# Fitting a helical minibinder to FliW

One phenylalanine on the flagellar assembly factor FliW, from Cytobacillus, has unusual company: a proline on one side, a lysine on the other and a glutamate close by. Its ring meets both helix 2 and helix 3 of a 63-residue minibinder, at a site where hydrophobic surface borders charged side chains.

The FliW target: MKIETKYQGTVEVSSEQHLHFPVGLPGFPEEQQYVLLPFLEELPYFILQSINTAELAFVVVDPYAFFADYEFQLNEASQHALQIEQPEDVATFVILTLKEPFKSSTANLQGPLVINMKKRMGKQLVLNDARYKTKHPLFQLMEEDASCSY

The starting binder: PTLEEVKREAEEVIEGFSPEKRRRARRELEDIVEDFRRAGAEKGDNRLAKAYITLFLIAFMIQ

Co-folded model of the target and the binder:
Amino acid sequence: MKIETKYQGTVEVSSEQHLHFPVGLPGFPEEQQYVLLPFLEELPYFILQSINTAELAFVVVDPYAFFADYEFQLNEASQHALQIEQPEDVATFVILTLKEPFKSSTANLQGPLVINMKKRMGKQLVLNDARYKTKHPLFQLMEEDASCSY
Amino acid sequence: PTLEEVKREAEEVIEGFSPEKRRRARRELEDIVEDFRRAGAEKGDNRLAKAYITLFLIAFMIQ
Repeated sequence: MKIETKYQGTVEVSSEQHLHFPVGLPGFPEEQQYVLLPFLEELPYFILQSINTAELAFVVVDPYAFFADYEFQLNEASQHALQIEQPEDVATFVILTLKEPFKSSTANLQGPLVINMKKRMGKQLVLNDARYKTKHPLFQLMEEDASCSY
Repeated sequence: PTLEEVKREAEEVIEGFSPEKRRRARRELEDIVEDFRRAGAEKGDNRLAKAYITLFLIAFMIQ
């Protein structure tokens, strides 16, 4: 099946690549069909592309590549909604807002995307953890730990 | 890769940008690379620096 994409032109996708988001994404509740396209080989950068709307796409990353201590617990309701049977079937992504200047770019660490890769179902969570912001600074190399935290 | 190799590869990509975009990208690249130097990237694994700089280049390409 060929789809039109925001950044990658016409792309062939198989039915095995389709992801279903039953409640959609914030701001786009009726857009429920997506595909996760790699943007560059061997790097943890993906485009979450709407199958039905070419102009609707999100730049997403594996958060653990940039935030080694990122962690959260998936509650039972979300586990049931995503039909999760084994933890190894779960993938986590976060949406980026890439800005100019680049150092002002942010990641939504409060709202990770959790995907059951076996069942091809996904959901955006809302974490209740003060460490994680919806507009969390992406470029933290020079942002230090707080001098008052460990 | 060394931080200087990562920087040079990014400069080659930037050379393909339009003149206005190229000037902005070069300025930001210098800032980003200097931040990595201050953090001691020459002593460590520059894969993280490559990841950030690649993402920086993507931000310019999708504008």

All structures and binding effects here are computed, not measured. Each candidate is built from the best design so far, called the reference, and compared with it. Edits always refer to the binder.

## Helix 3 and the aromatic surface

The way I see it, Ile58Val is a non-event for predicted binding. Isoleucine at this helix 3 position rests against FliW's Phe39 and Tyr45. Valine, one carbon smaller, keeps Phe39 and trades Tyr45 for Leu40, while binder Ile62 also reaches Phe39. These hydrophobic exchanges may roughly cancel, and the starting design remains the reference.

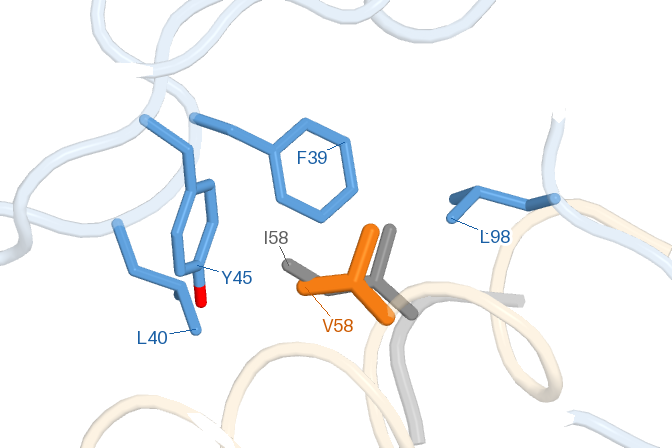
Ile58Val near FliW's Phe39, Leu40 and Tyr45, with the old side chain gray, the new one orange and target residues blue. Each close-up shows one of several predicted models, with close polar atoms joined by dashes; the text counts only contacts that most of the models share.

Tyr52Leu with Leu55Tyr, against FliW: strongly unfavorable in the prediction. Binder Tyr52 normally touches the target's Phe66, Leu138 and Phe139 and hydrogen bonds to the Leu138 backbone. Binder Leu55 nestles among FliW's Tyr45, Phe66, Leu96, Leu98 and Phe102. With the two swapped, the binder cannot be placed reliably, and the blame cannot be divided between the edits. Both are dropped.

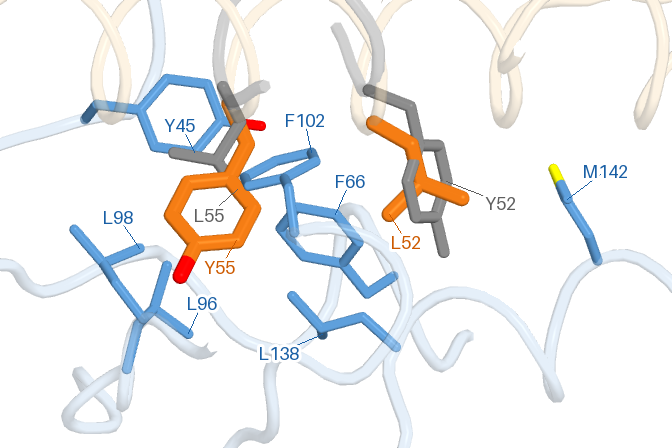
Tyr52Leu and Leu55Tyr among FliW's Tyr45, Phe66, Phe102 and Leu138.

As a result of Tyr52Glu alone, predicted affinity decreases sharply. No trustworthy arrangement of the complex emerges, so the new contacts are unknown. A likely problem is that the edit removes a ring from between FliW's Phe66 and Phe139 and offers a charge that is costly to bury. Tyrosine stays.

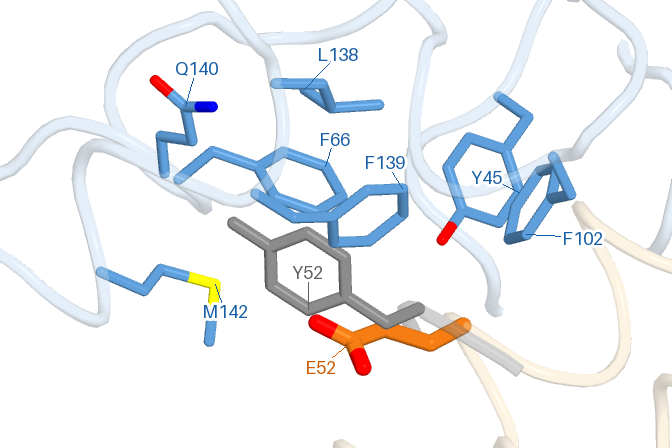
Tyr52Glu with FliW's Phe66, Leu138 and Phe139.

For the Tyr52Arg variant, modelled binding to the target deteriorates, though less severely. Arginine is long and can donate hydrogen bonds, yet the binder's placement is again uncertain. With both charges faring poorly, I infer that this spot prefers tyrosine's combination of ring packing and a bond to FliW's Leu138 backbone. The reference is unchanged.

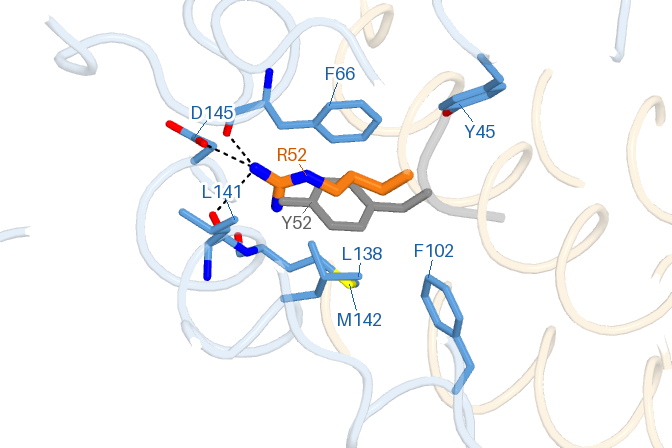
Tyr52Arg with FliW's Phe66, Phe102, Leu138 and Asp145.

I read Thr54Gln as a gain for predicted binding. Both side chains lie against FliW's Leu43 and Tyr45, so the contacts alone do not explain the difference. Glutamine is longer and more flexible than threonine and generally more comfortable in a helix, which may help. This candidate becomes the reference.

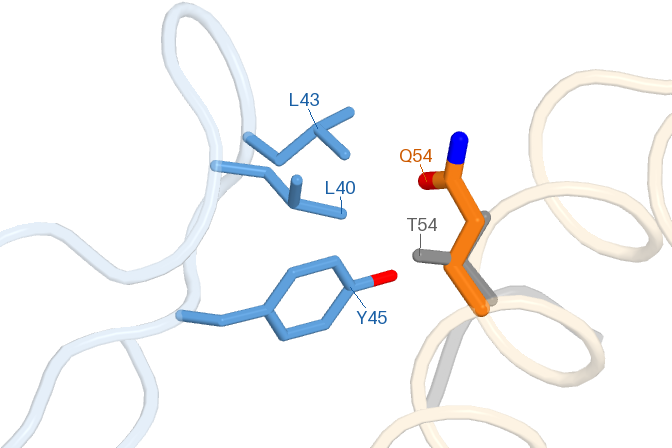
Thr54Gln beside FliW's Leu40, Leu43 and Tyr45.

## Around FliW's Glu100 and Lys103

Asp35Ser, against FliW: computed to be favorable. On helix 2, the aspartate forms a salt bridge with target Lys103 and touches Met142. Serine instead hydrogen bonds to that lysine and sits against Phe139. A small, neutral polar group may better suit this boundary between a charge and a hydrophobic patch. The edit joins Gln54 in the reference.

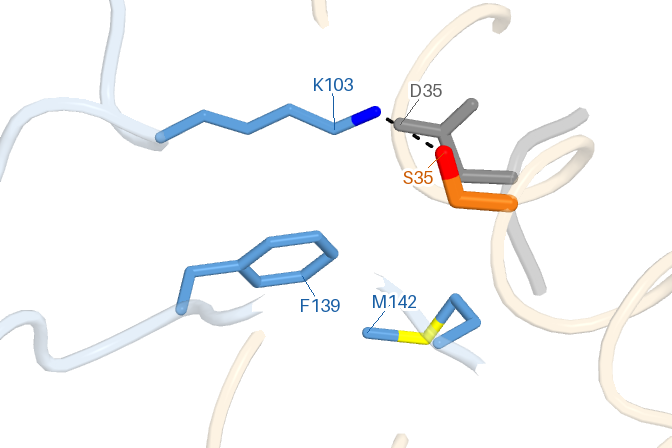
Asp35Ser with FliW's Lys103, Phe139 and Met142.

With Phe60Glu, expected affinity decreases. The phenylalanine, near the end of helix 3, leans on FliW's Glu100. Its replacement puts a negative charge beside that same glutamate, and the hydrogen bond from binder Gln63 to Glu100 disappears. Lost packing and repulsion could both contribute. Phe60 is retained.

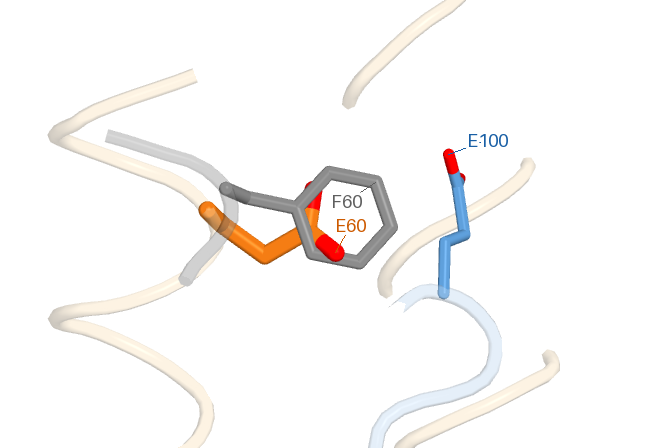
Phe60Glu next to FliW's Glu100.

For the Glu28Met variant, binding is predicted to deteriorate badly. Binder Glu28, on helix 2, lies close to the like charge of FliW's Glu100, but it also touches Pro101 and Phe102 and hydrogen bonds to the Phe102 backbone. Methionine removes the charge but is a poor hydrogen bond partner. That bond may be an important anchor, although the new complex is too uncertain to inspect. The edit is discarded.

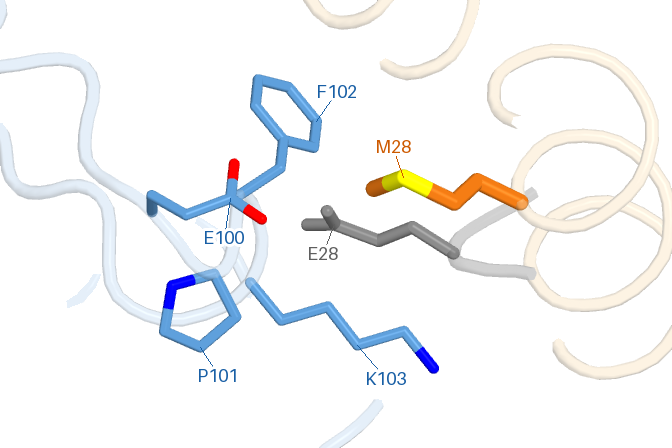
Glu28Met alongside FliW's Glu100, Pro101, Phe102 and Lys103.

The way I see it, Ser35Ile together with Leu55Met is a loss for predicted binding. Isoleucine touches FliW's Phe139 and Met142 but gives up serine's hydrogen bond to Lys103, and binder Asp31 loses its salt bridge to that lysine. On helix 3, methionine keeps most of leucine's target neighbors, exchanging Val61 for Leu138. Either edit could be responsible, and neither is kept.

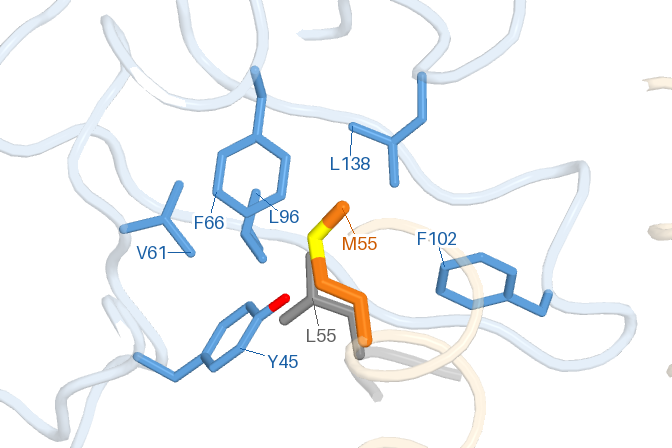
Leu55Met among FliW's Tyr45, Val61, Phe66, Leu96, Phe102 and Leu138.

Glu28Asp plus Ala51Arg, against FliW: favorable, as modelled. The shorter aspartate preserves the hydrogen bond to the target's Phe102 backbone and no longer crowds Glu100 with a like charge. On helix 3, Arg51 stays against FliW's Phe66 and bonds to the Ala65 backbone, while alanine's backbone bond to Tyr45 is lost. Less repulsion and a new anchor are both plausible explanations, and this candidate cannot separate them. Both edits enter the reference.

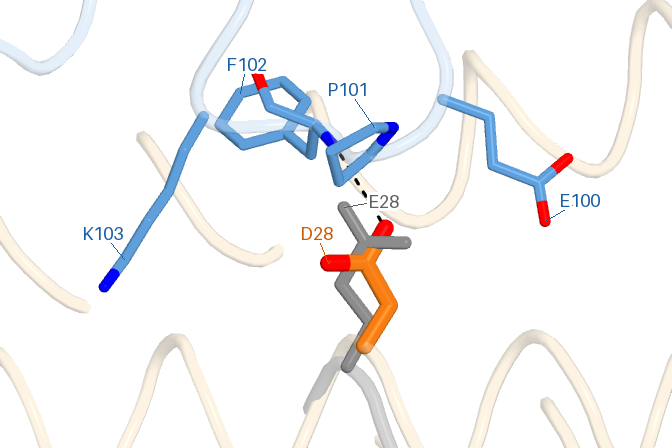
Glu28Asp with FliW's Glu100, Pro101, Phe102 and Lys103.

As a result of Ser35Asp, which restores the starting residue, computed affinity decreases. The salt bridge to FliW's Lys103 returns, but binder Asp28 loses its hold on Pro101 and the Phe102 backbone and ends up near Glu100. Serine has now outperformed aspartate in two backgrounds, suggesting that a salt bridge here is worth less than it looks. Ser35 stays.

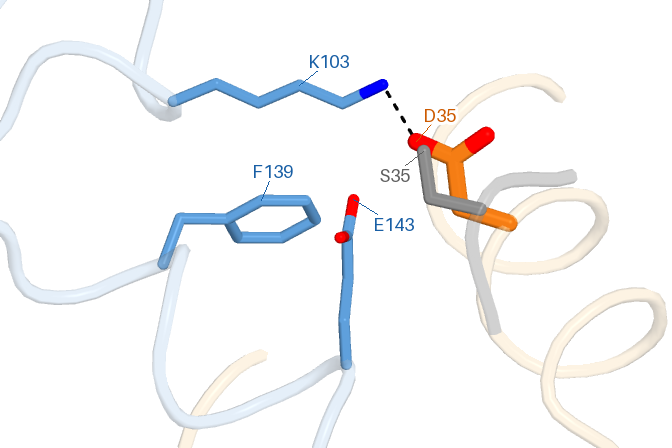
Ser35Asp near FliW's Lys103, Phe139 and Glu143.

For the Arg24His variant, predicted binding deteriorates steeply. Arginine reaches from helix 2 to lie along FliW's Glu100 and form a salt bridge. Histidine, shorter and mostly neutral, manages only a hydrogen bond. Binder Phe60 also leaves Glu100, while Asp28 approaches it and loses its bond to the target's Phe102 backbone. Arginine's reach and charge seem to organize this corner, and it remains in the reference.

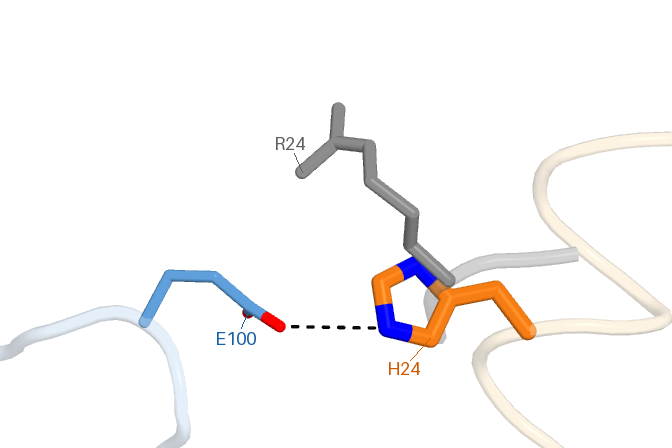
Arg24His beside FliW's Glu100.

To my eye, Phe60Val is a loss for modelled binding. The ring reaches FliW's Glu100, whereas valine makes no lasting contact with the target. Binder Asp28 again loses its bond to the target backbone. Since neutral valine and charged glutamate both fall short here, the missing ring is the likelier common cause. The reference keeps phenylalanine.

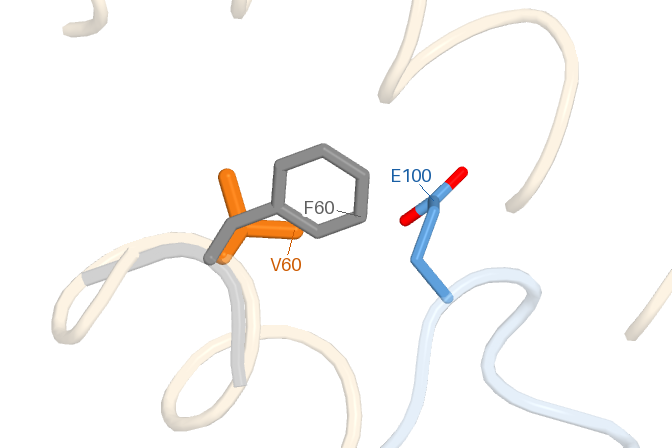
Phe60Val with FliW's Glu100.

## Facing FliW's phenylalanines

Phe36Leu, against FliW: predicted to be favorable. This helix 2 position faces a hydrophobic target loop, where phenylalanine touches Phe139 and Met142. Leucine keeps Phe139 and meets Leu141 in place of Met142. The smaller side chain may fit the loop more easily, though so modest a change in contacts is hardly a full explanation. The edit is carried forward.

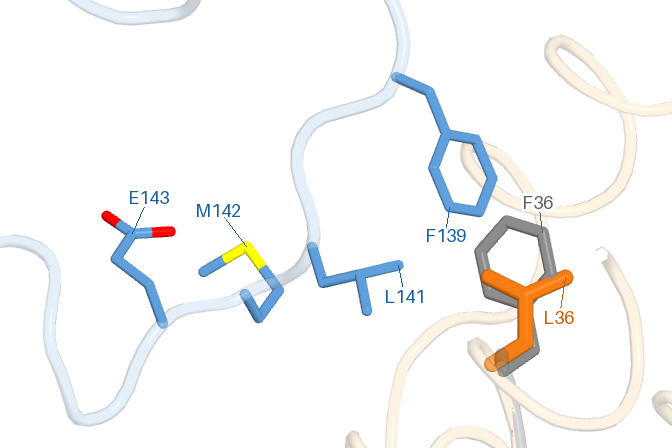
Phe36Leu near FliW's Phe139, Leu141 and Met142.

As a result of Phe56Tyr, expected affinity falls a long way. Both rings reach from helix 3 to FliW's Phe102, so the local contact reveals little. Elsewhere, binder Arg24 loses its packing and salt bridge with target Glu100, and Asp28 leaves Pro101. Perhaps accommodating the added hydroxyl disturbs how helix 2 meets that loop. Phe56 stays.

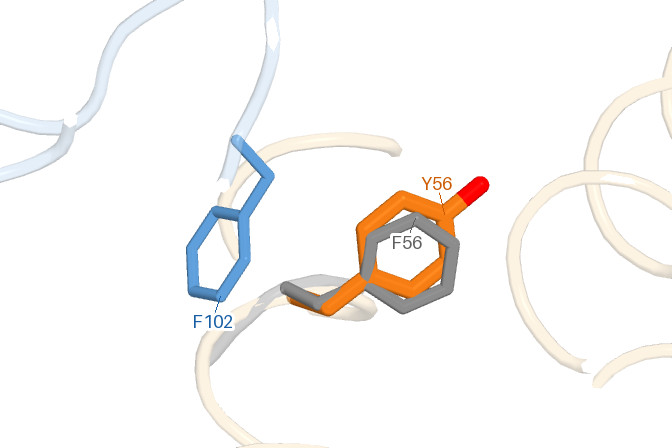
Phe56Tyr beside FliW's Phe102.

For the Leu48Lys variant, computed binding to the target deteriorates. Leucine on helix 3 rests against FliW's Phe66, while lysine contacts Asp145 instead, and the binder shifts on the target. Binder Asp31 loses its salt bridge to FliW's Lys103, and Ile32 moves from Phe139 to Met142. The new contacts apparently do not repay what is lost, and the edit is set aside.

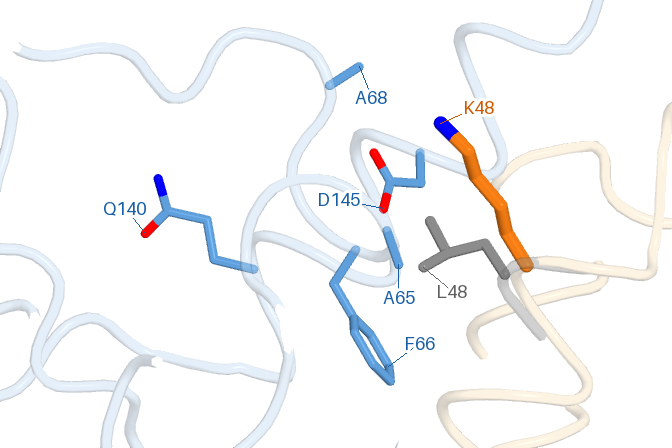
Leu48Lys with FliW's Ala65, Phe66 and Asp145.

## The whole interface

The best design carries Glu28Asp, Asp35Ser, Phe36Leu, Ala51Arg and Thr54Gln. It is predicted to bind far better than the starting design, and its interface is modelled with confidence.

Its sequence: PTLEEVKREAEEVIEGFSPEKRRRARRDLEDIVESLRRAGAEKGDNRLAKRYIQLFLIAFMIQ

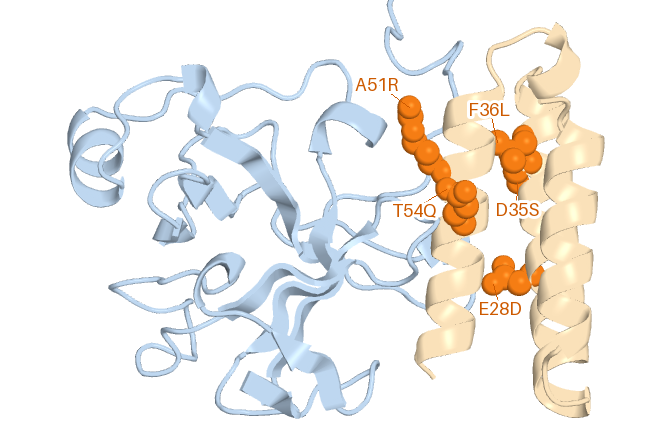
The final complex, with FliW pale blue, the binder pale orange and side chains that differ from the start as orange spheres.

The predictions favor a hydrophobic face on helix 3. Binder Leu48 meets FliW's Phe66, Tyr52 lies among Phe66, Phe102 and Phe139 while bonding to the Leu138 backbone, and Phe56 presents a plain ring to Phe102. Leu55 sits centrally, though it is never edited alone. Glutamine is preferred to threonine at binder position 54, where the final model adds a hydrogen bond to target Tyr45, and position 58 accepts isoleucine or valine. On helix 2, leucine is preferred to phenylalanine at 36.

Around FliW's Glu100, they favor a long positive side chain at binder position 24, a ring at 60, and a hydrogen bond acceptor at 28 for the target's Phe102 backbone. Binder Asp28 and Arg51 are supported as a pair. Facing FliW's Lys103, position 35 does best with small, neutral serine.

The predictions argue against charges at binder positions 48 and 52, acids at 35 and 60, and an extra hydroxyl at 56. They also disfavor methionine at 28 and the shorter histidine and valine at 24 and 60, edits that give up contacts on and beside FliW's Glu100 loop.